# Side-chain swaps in a minibinder against a sesame DUF4283 protein

The starting design was a helical minibinder of 82 residues, set against a DUF4283 domain-containing protein from Sesamum.

Target sequence: MARRVWIAGFYVVGRVLSSKPFHPEALQSTLRMAFNPGKGMDFKMIEGDRFLLQFFHSLDRERVLARSPWAYDKNLVILAPVDYEDNPNLVDFKFL

Starting binder sequence: MLKKAYERFMKKYGKDMTKEQKKALKKIYDVLKEMFEKGYIKDEEAAEVVNSLMTNFKHRGGKADFQAIYELVKGLYEKNEQ

The binder faced the target with its third and fourth helices. On helix 3, Glu45 and Glu48 formed salt bridges with target Arg15, while Val49 lay against the target's strand residues Leu76 and Ile78. Farther along, His59 and Arg60 met Leu65 and Ala66 on a target helix. On binder helix 4, Ile69, Leu72 and Leu76 touched target Pro69, Leu76 and Leu17, respectively, and Lys79 hydrogen-bonded to target Asn75.

All structures and effects described here are computed predictions, and none was tested in the laboratory.

## Valine in place of Leu76

Valine in place of Leu76, on binder helix 4, was predicted to strengthen binding greatly. Leucine had rested on target Leu17, whereas valine sat against target Ala71, Asn75 and Leu76 in a shifted pose. Among other changes, binder Arg60 gained a salt bridge to target Glu62, and binder Glu45 lost its bridge to target Arg15. The shorter side chain may have let the helices settle more favorably. This variant became the best design so far.

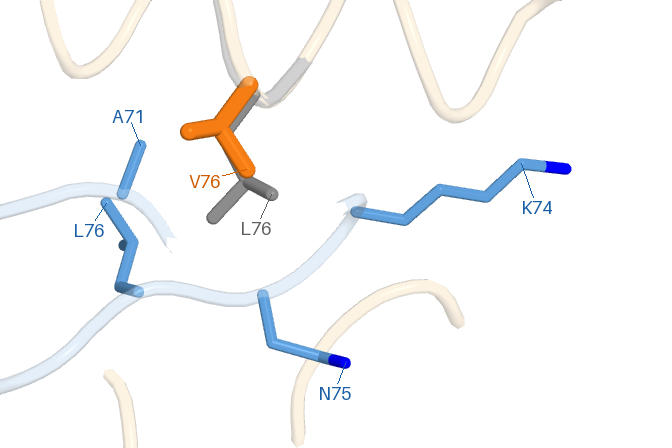
Valine (orange) in place of Leu76 (gray) beside target Ala71, Lys74, Asn75 and Leu76 (blue), with the old binder laid onto the new pose. Here and below, any dashes link polar atoms that lie close in one sampled model; some don't hold up in repeat predictions, and the text doesn't count them.

## Aspartate in place of Asn56

With aspartate in place of Asn56, on helix 3, the complex was predicted to be severely destabilized. Asparagine had hydrogen-bonded to the backbone of target Leu79, but the variant could not be placed reliably. Aspartate is similar in size, yet it is charged and lacks the amide's hydrogen-bond donor, which may explain the loss.

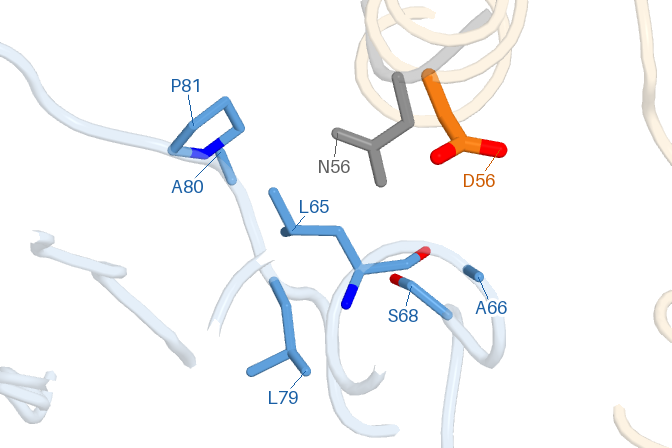
Aspartate in place of Asn56, near target Leu65, Ser68 and Leu79.

## Isoleucine in place of Glu48

Isoleucine in place of Glu48, on helix 3, was predicted to weaken binding. It kept glutamate's contacts with target Phe93 and Lys94 and added Ile78, but could not form the salt bridge to target Arg15. Binder Asn56 also lost its hydrogen bond to the target backbone. Extra nonpolar contact apparently did not repay these polar losses.

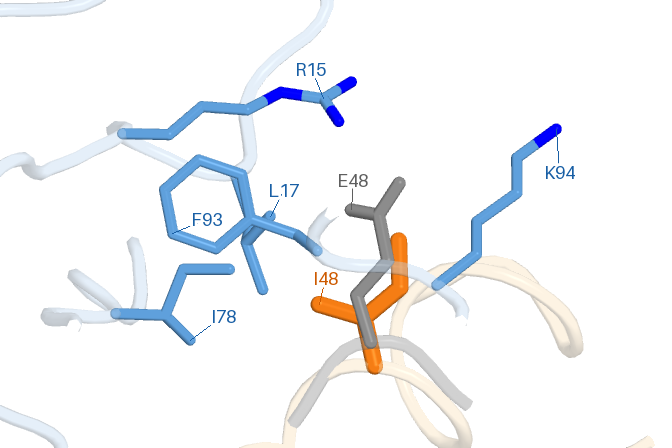
Isoleucine in place of Glu48, with target Arg15, Ile78, Phe93 and Lys94.

## Methionine in place of Asn56

Putting methionine in place of Asn56 was predicted to destabilize the complex. Methionine leaned on target Ser68 instead of bonding to the backbone of target Leu79, and binder Arg60 lost its salt bridge. Together with the aspartate result, this suggested that the position favored a neutral hydrogen-bond donor.

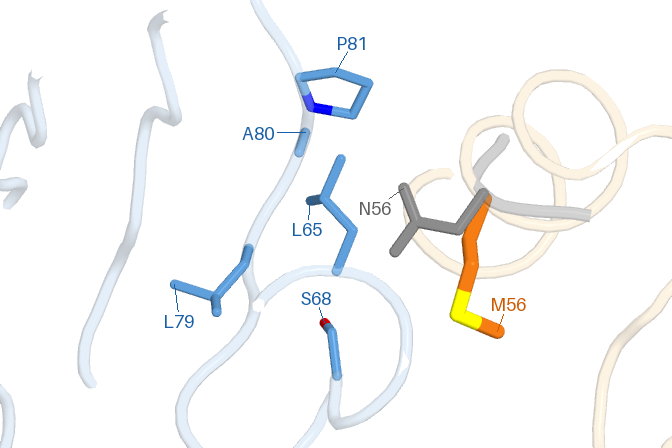
Methionine in place of Asn56, beside target Ser68 and Leu79.

## Tryptophan in place of Arg60

Tryptophan in place of Arg60, on helix 3, was predicted to weaken binding. The ring lay against target Glu62 and Ala66, but arginine's salt bridge to Glu62 was gone, and binder His59 left target Pro81. A new hydrogen bond from binder Ser52 to the backbone of target Leu79 seemed too little compensation.

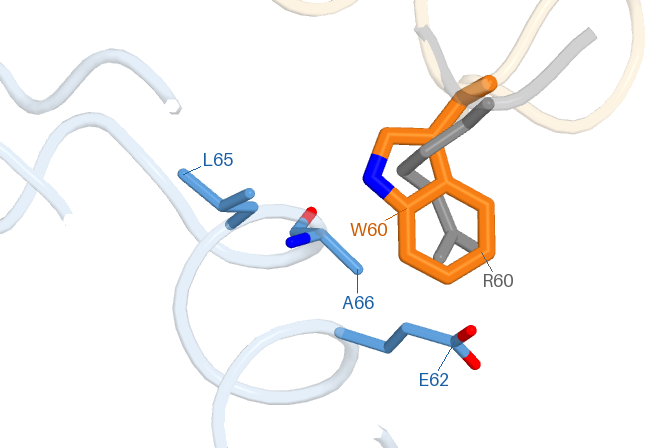
Tryptophan in place of Arg60, with target Glu62, Leu65 and Ala66.

## Phenylalanine in place of Glu48

Binding was predicted to weaken sharply with phenylalanine in place of Glu48. The ring touched target Arg15 without balancing its charge, and the contacts with target Phe93 and Lys94 disappeared. Binder Arg60 lost its salt bridge as well. As with isoleucine, removing the negative charge beside target Arg15 was a likely cost.

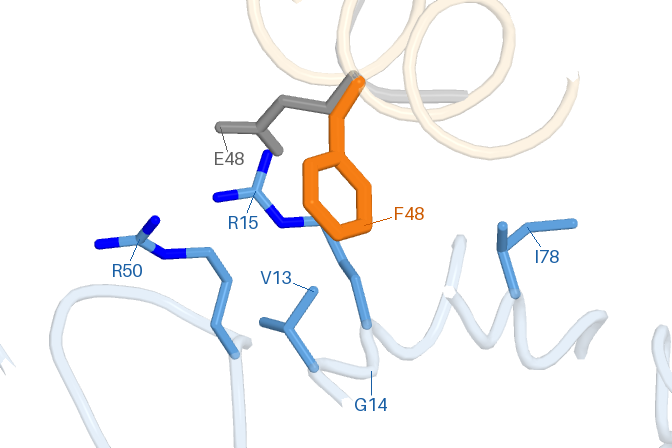
Phenylalanine in place of Glu48 near target Arg15 and Ile78, with the old binder laid onto the new pose.

## Phenylalanine in place of Val49

Phenylalanine in place of Val49, on helix 3, was predicted to leave binding about the same, so valine stayed. Where valine had touched target Ile78, the ring also reached Leu17, Pro69 and Leu76. However, binder Arg60 lost its salt bridge, and binder Asn56 switched its hydrogen bond from target Leu79 to Ser68. Gains and losses may have cancelled.

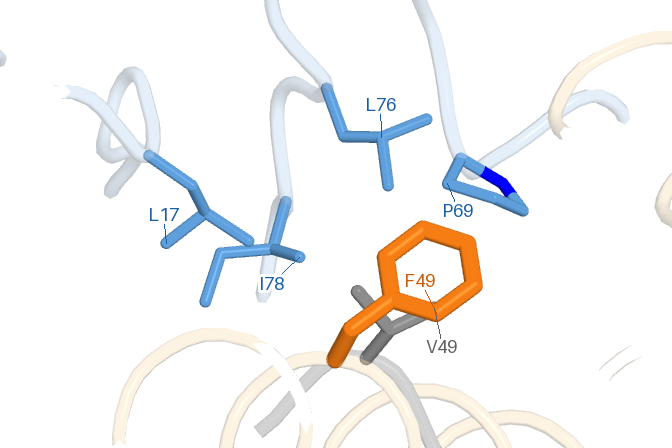
Phenylalanine in place of Val49, among target Leu17, Pro69, Leu76 and Ile78.

## Lysine in place of Arg60

Lysine in place of Arg60 was predicted to destabilize the complex. Although still positive, it made no salt bridge to target Glu62 and only grazed target Ala66. Keeping a charge does not guarantee keeping a contact, and lysine's shorter reach may have mattered here.

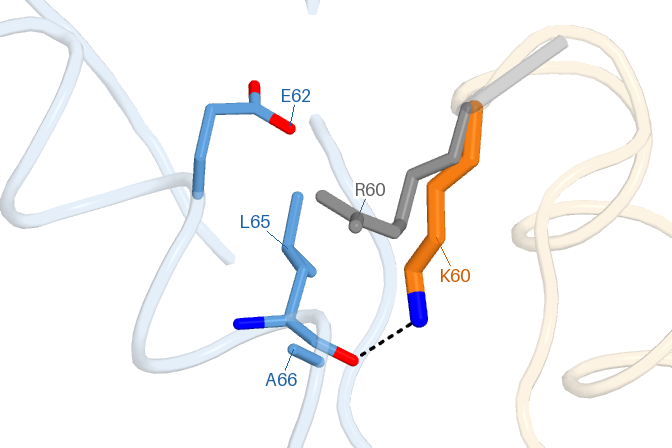
Lysine in place of Arg60, near target Glu62, Leu65 and Ala66.

## Lysine in place of Leu53

Lysine in place of Leu53, on helix 3, was predicted to weaken binding greatly. Leucine had only brushed target Ser68 and Pro69. Lysine found no lasting partner, and binder Val76 lost touch with target Ala71. These small changes did not explain so large an effect, though burying an unpaired charge was one possible cause.

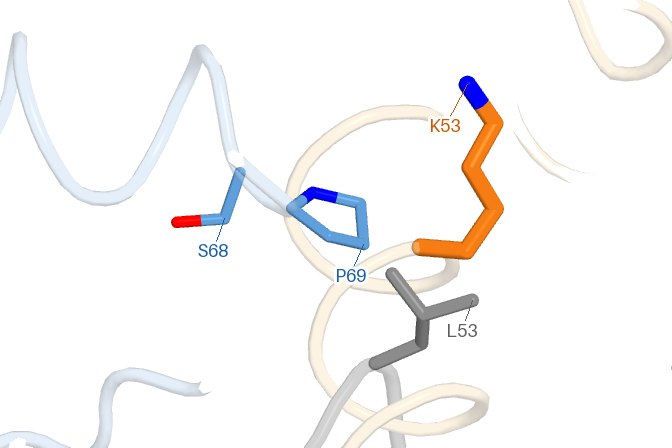
Lysine in place of Leu53, beside target Ser68 and Pro69.

## Tyrosine in place of Val76

The variant with tyrosine in place of Val76 was predicted to destabilize the complex markedly. Tyrosine left valine's site on target Ala71, Asn75 and Leu76, instead touching target Leu17 and Ser18 and hydrogen-bonding to Arg15. The pose shifted, binder Glu45 took over the salt bridge from Glu48, and binder Asn56 lost its hydrogen bond. The ring was probably too large for the original site.

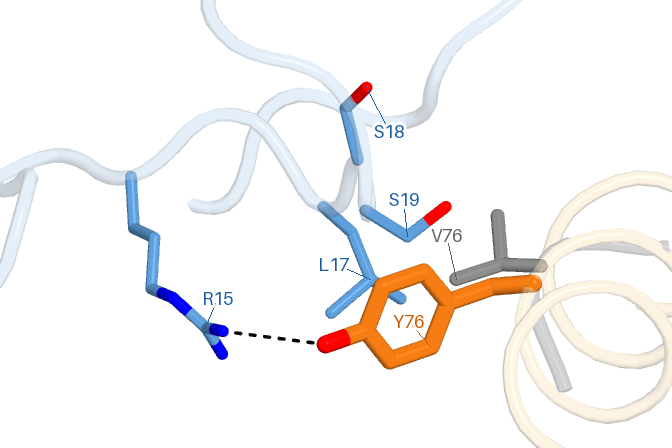
Tyrosine in place of Val76 near target Arg15, Leu17 and Ser18, with the old binder laid onto the new pose.

## Arginine in place of Val76

Arginine in place of Val76 was predicted to weaken binding severely. No dependable pose emerged, so there were no new contacts to read. A long, charged side chain presumably suited valine's site poorly, consistent with leucine and tyrosine also faring worse than the compact valine.

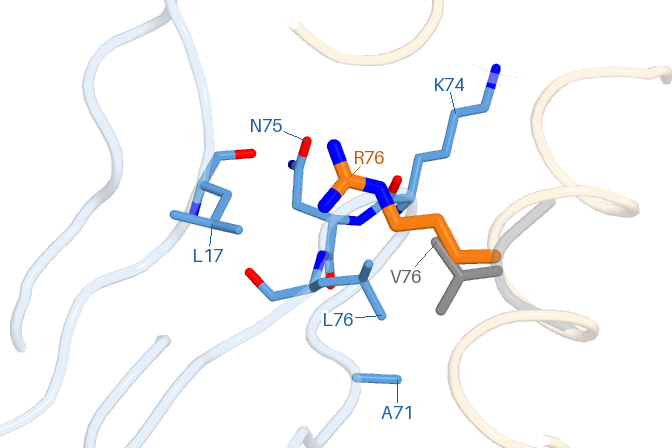
Arginine in place of Val76, laid onto the earlier design's pose beside target Ala71, Asn75 and Leu76.

## Tryptophan in place of Leu72

Tryptophan in place of Leu72, on helix 4, was predicted to destabilize the complex greatly. Leucine had lain against target Pro69, Trp70 and Ala71, whereas the variant's placement was uncertain. There may have been no room for a double ring so near this stretch of the target.

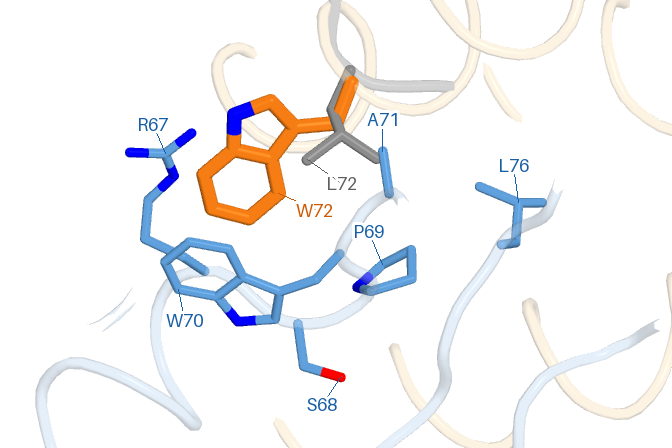
Tryptophan in place of Leu72, laid onto the earlier design's pose beside target Pro69, Trp70 and Ala71.

## Aspartate in place of Glu48

With aspartate in place of Glu48, predicted binding was essentially unchanged, and glutamate was retained. The shorter acid kept the salt bridge to target Arg15 while giving up target Phe93 and Lys94. Isoleucine had done the reverse and fared worse, so the charge appeared to matter more than the packing.

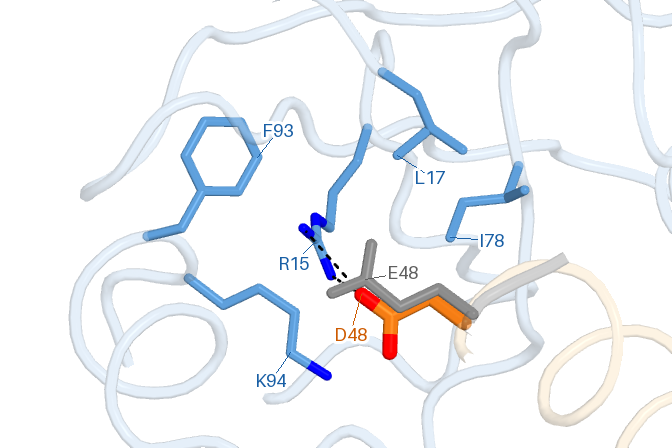
Aspartate in place of Glu48, with target Arg15, Phe93 and Lys94.

## Asparagine in place of Leu72

Asparagine in place of Leu72 was predicted to stabilize the complex greatly. Leucine's packing against target Pro69, Trp70 and Ala71 gave way to hydrogen bonds with the backbone of target Arg67 and Pro69. Even a stretch of nonpolar residues has polar backbone groups, and a small amide probably satisfied them as neither leucine nor tryptophan could. The swap joined Val76 in the best design so far.

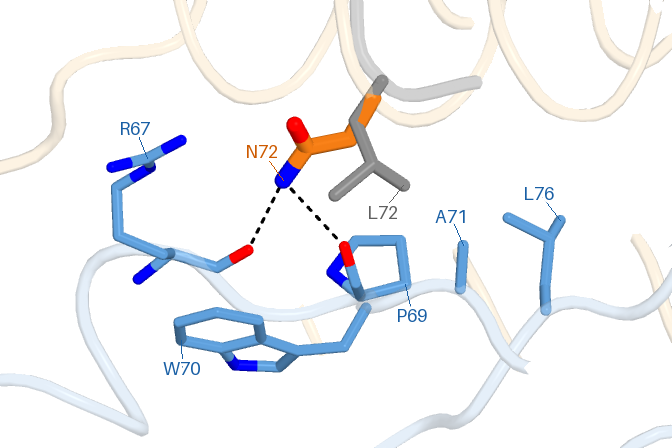
Asparagine in place of Leu72, with target Arg67, Pro69, Trp70 and Ala71.

## Leucine in place of Arg60

Leucine in place of Arg60 was predicted to strengthen binding, and it was carried forward. It gave up the salt bridge but nestled against Glu62, Leu65 and Ala66 on the target helix. Binder Asp65 gained a backbone-to-backbone hydrogen bond with target Ala66, and helix 4 gained contacts with target Asp73 and Lys74, although contacts with target Phe93 and Lys94 were lost. Leucine may have fitted more closely than bulky tryptophan or flexible lysine, though those were tried before Asn72 was present.

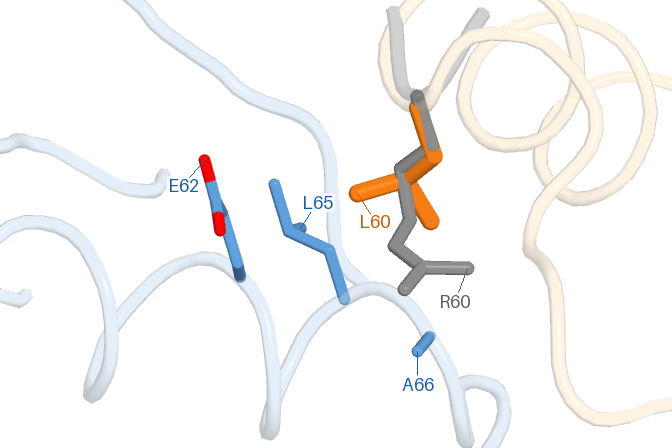
Leucine in place of Arg60, beside target Glu62, Leu65 and Ala66.

## Leucine in place of Asn72

Putting leucine back in place of Asn72 was predicted to weaken binding sharply. Packing against target Pro69, Trp70 and Ala71 returned, and the hydrogen bonds to the target backbone vanished. This reversal supported the value of those bonds with binder Leu60 present too, and asparagine stayed.

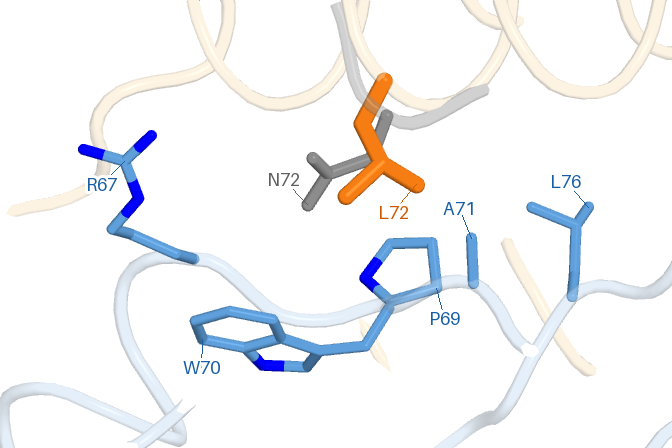
Leucine in place of Asn72, with target Arg67, Pro69, Trp70 and Ala71.

## Methionine in place of Glu45

Methionine in place of Glu45, on helix 3, was predicted to make little difference to stability and was not kept. It preserved the contact with target Leu17 and added Ser18, while binder Ser52 and Val73 gained contacts too. Glutamate had already lost its salt bridge, which may explain why its charge was dispensable.

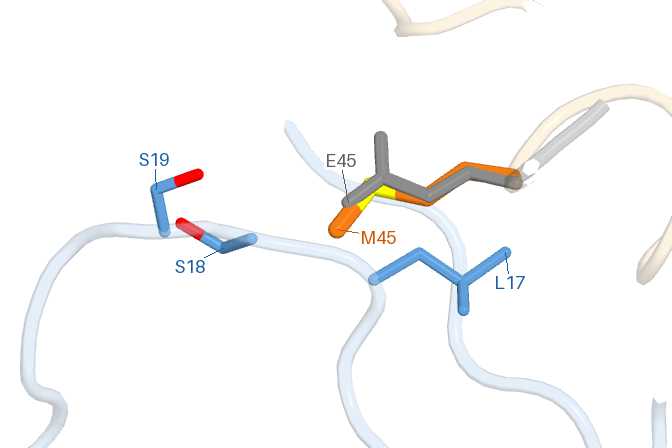
Methionine in place of Glu45, near target Leu17, Ser18 and Ser19.

## The resulting design

The best design overall carried leucine in place of Arg60, asparagine in place of Leu72 and valine in place of Leu76. It was predicted to bind far more strongly than the starting design, and its interface was modelled with confidence.

Final binder sequence: MLKKAYERFMKKYGKDMTKEQKKALKKIYDVLKEMFEKGYIKDEEAAEVVNSLMTNFKHLGGKADFQAIYENVKGVYEKNEQ

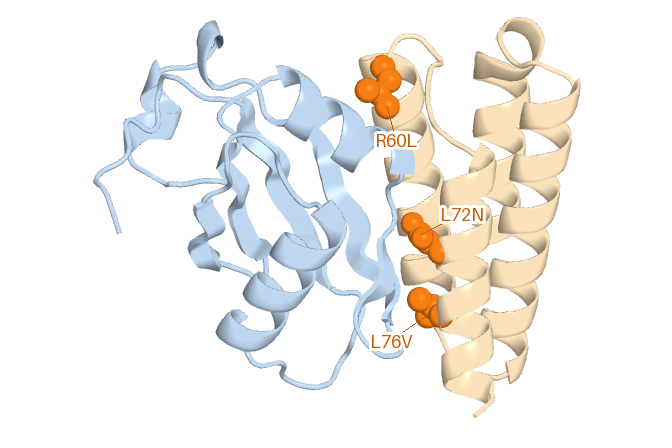
The whole final complex, with the target in pale blue, the binder in pale orange and the side chains that differ from the start as orange spheres.

## What this target wants from a binder

On binder helix 4, the predictions favored a compact nonpolar valine at position 76, against target Ala71, Asn75 and Leu76, and asparagine at 72, bonded to the backbone of target Arg67 and Pro69. On helix 3, they favored an acid at 48 to pair with target Arg15, a neutral amide at 56 for the backbone of target Leu79, and leucine at 60 against the target helix.

They disfavored large side chains at binder positions 72 and 76, nonpolar ones at 48, lysine at 53, aspartate or methionine at 56, and tryptophan or lysine at 60. Positions 45 and 49 accepted side chains that touched more of the target, without benefit. Matching size and polar partners appeared to count for more than adding contact.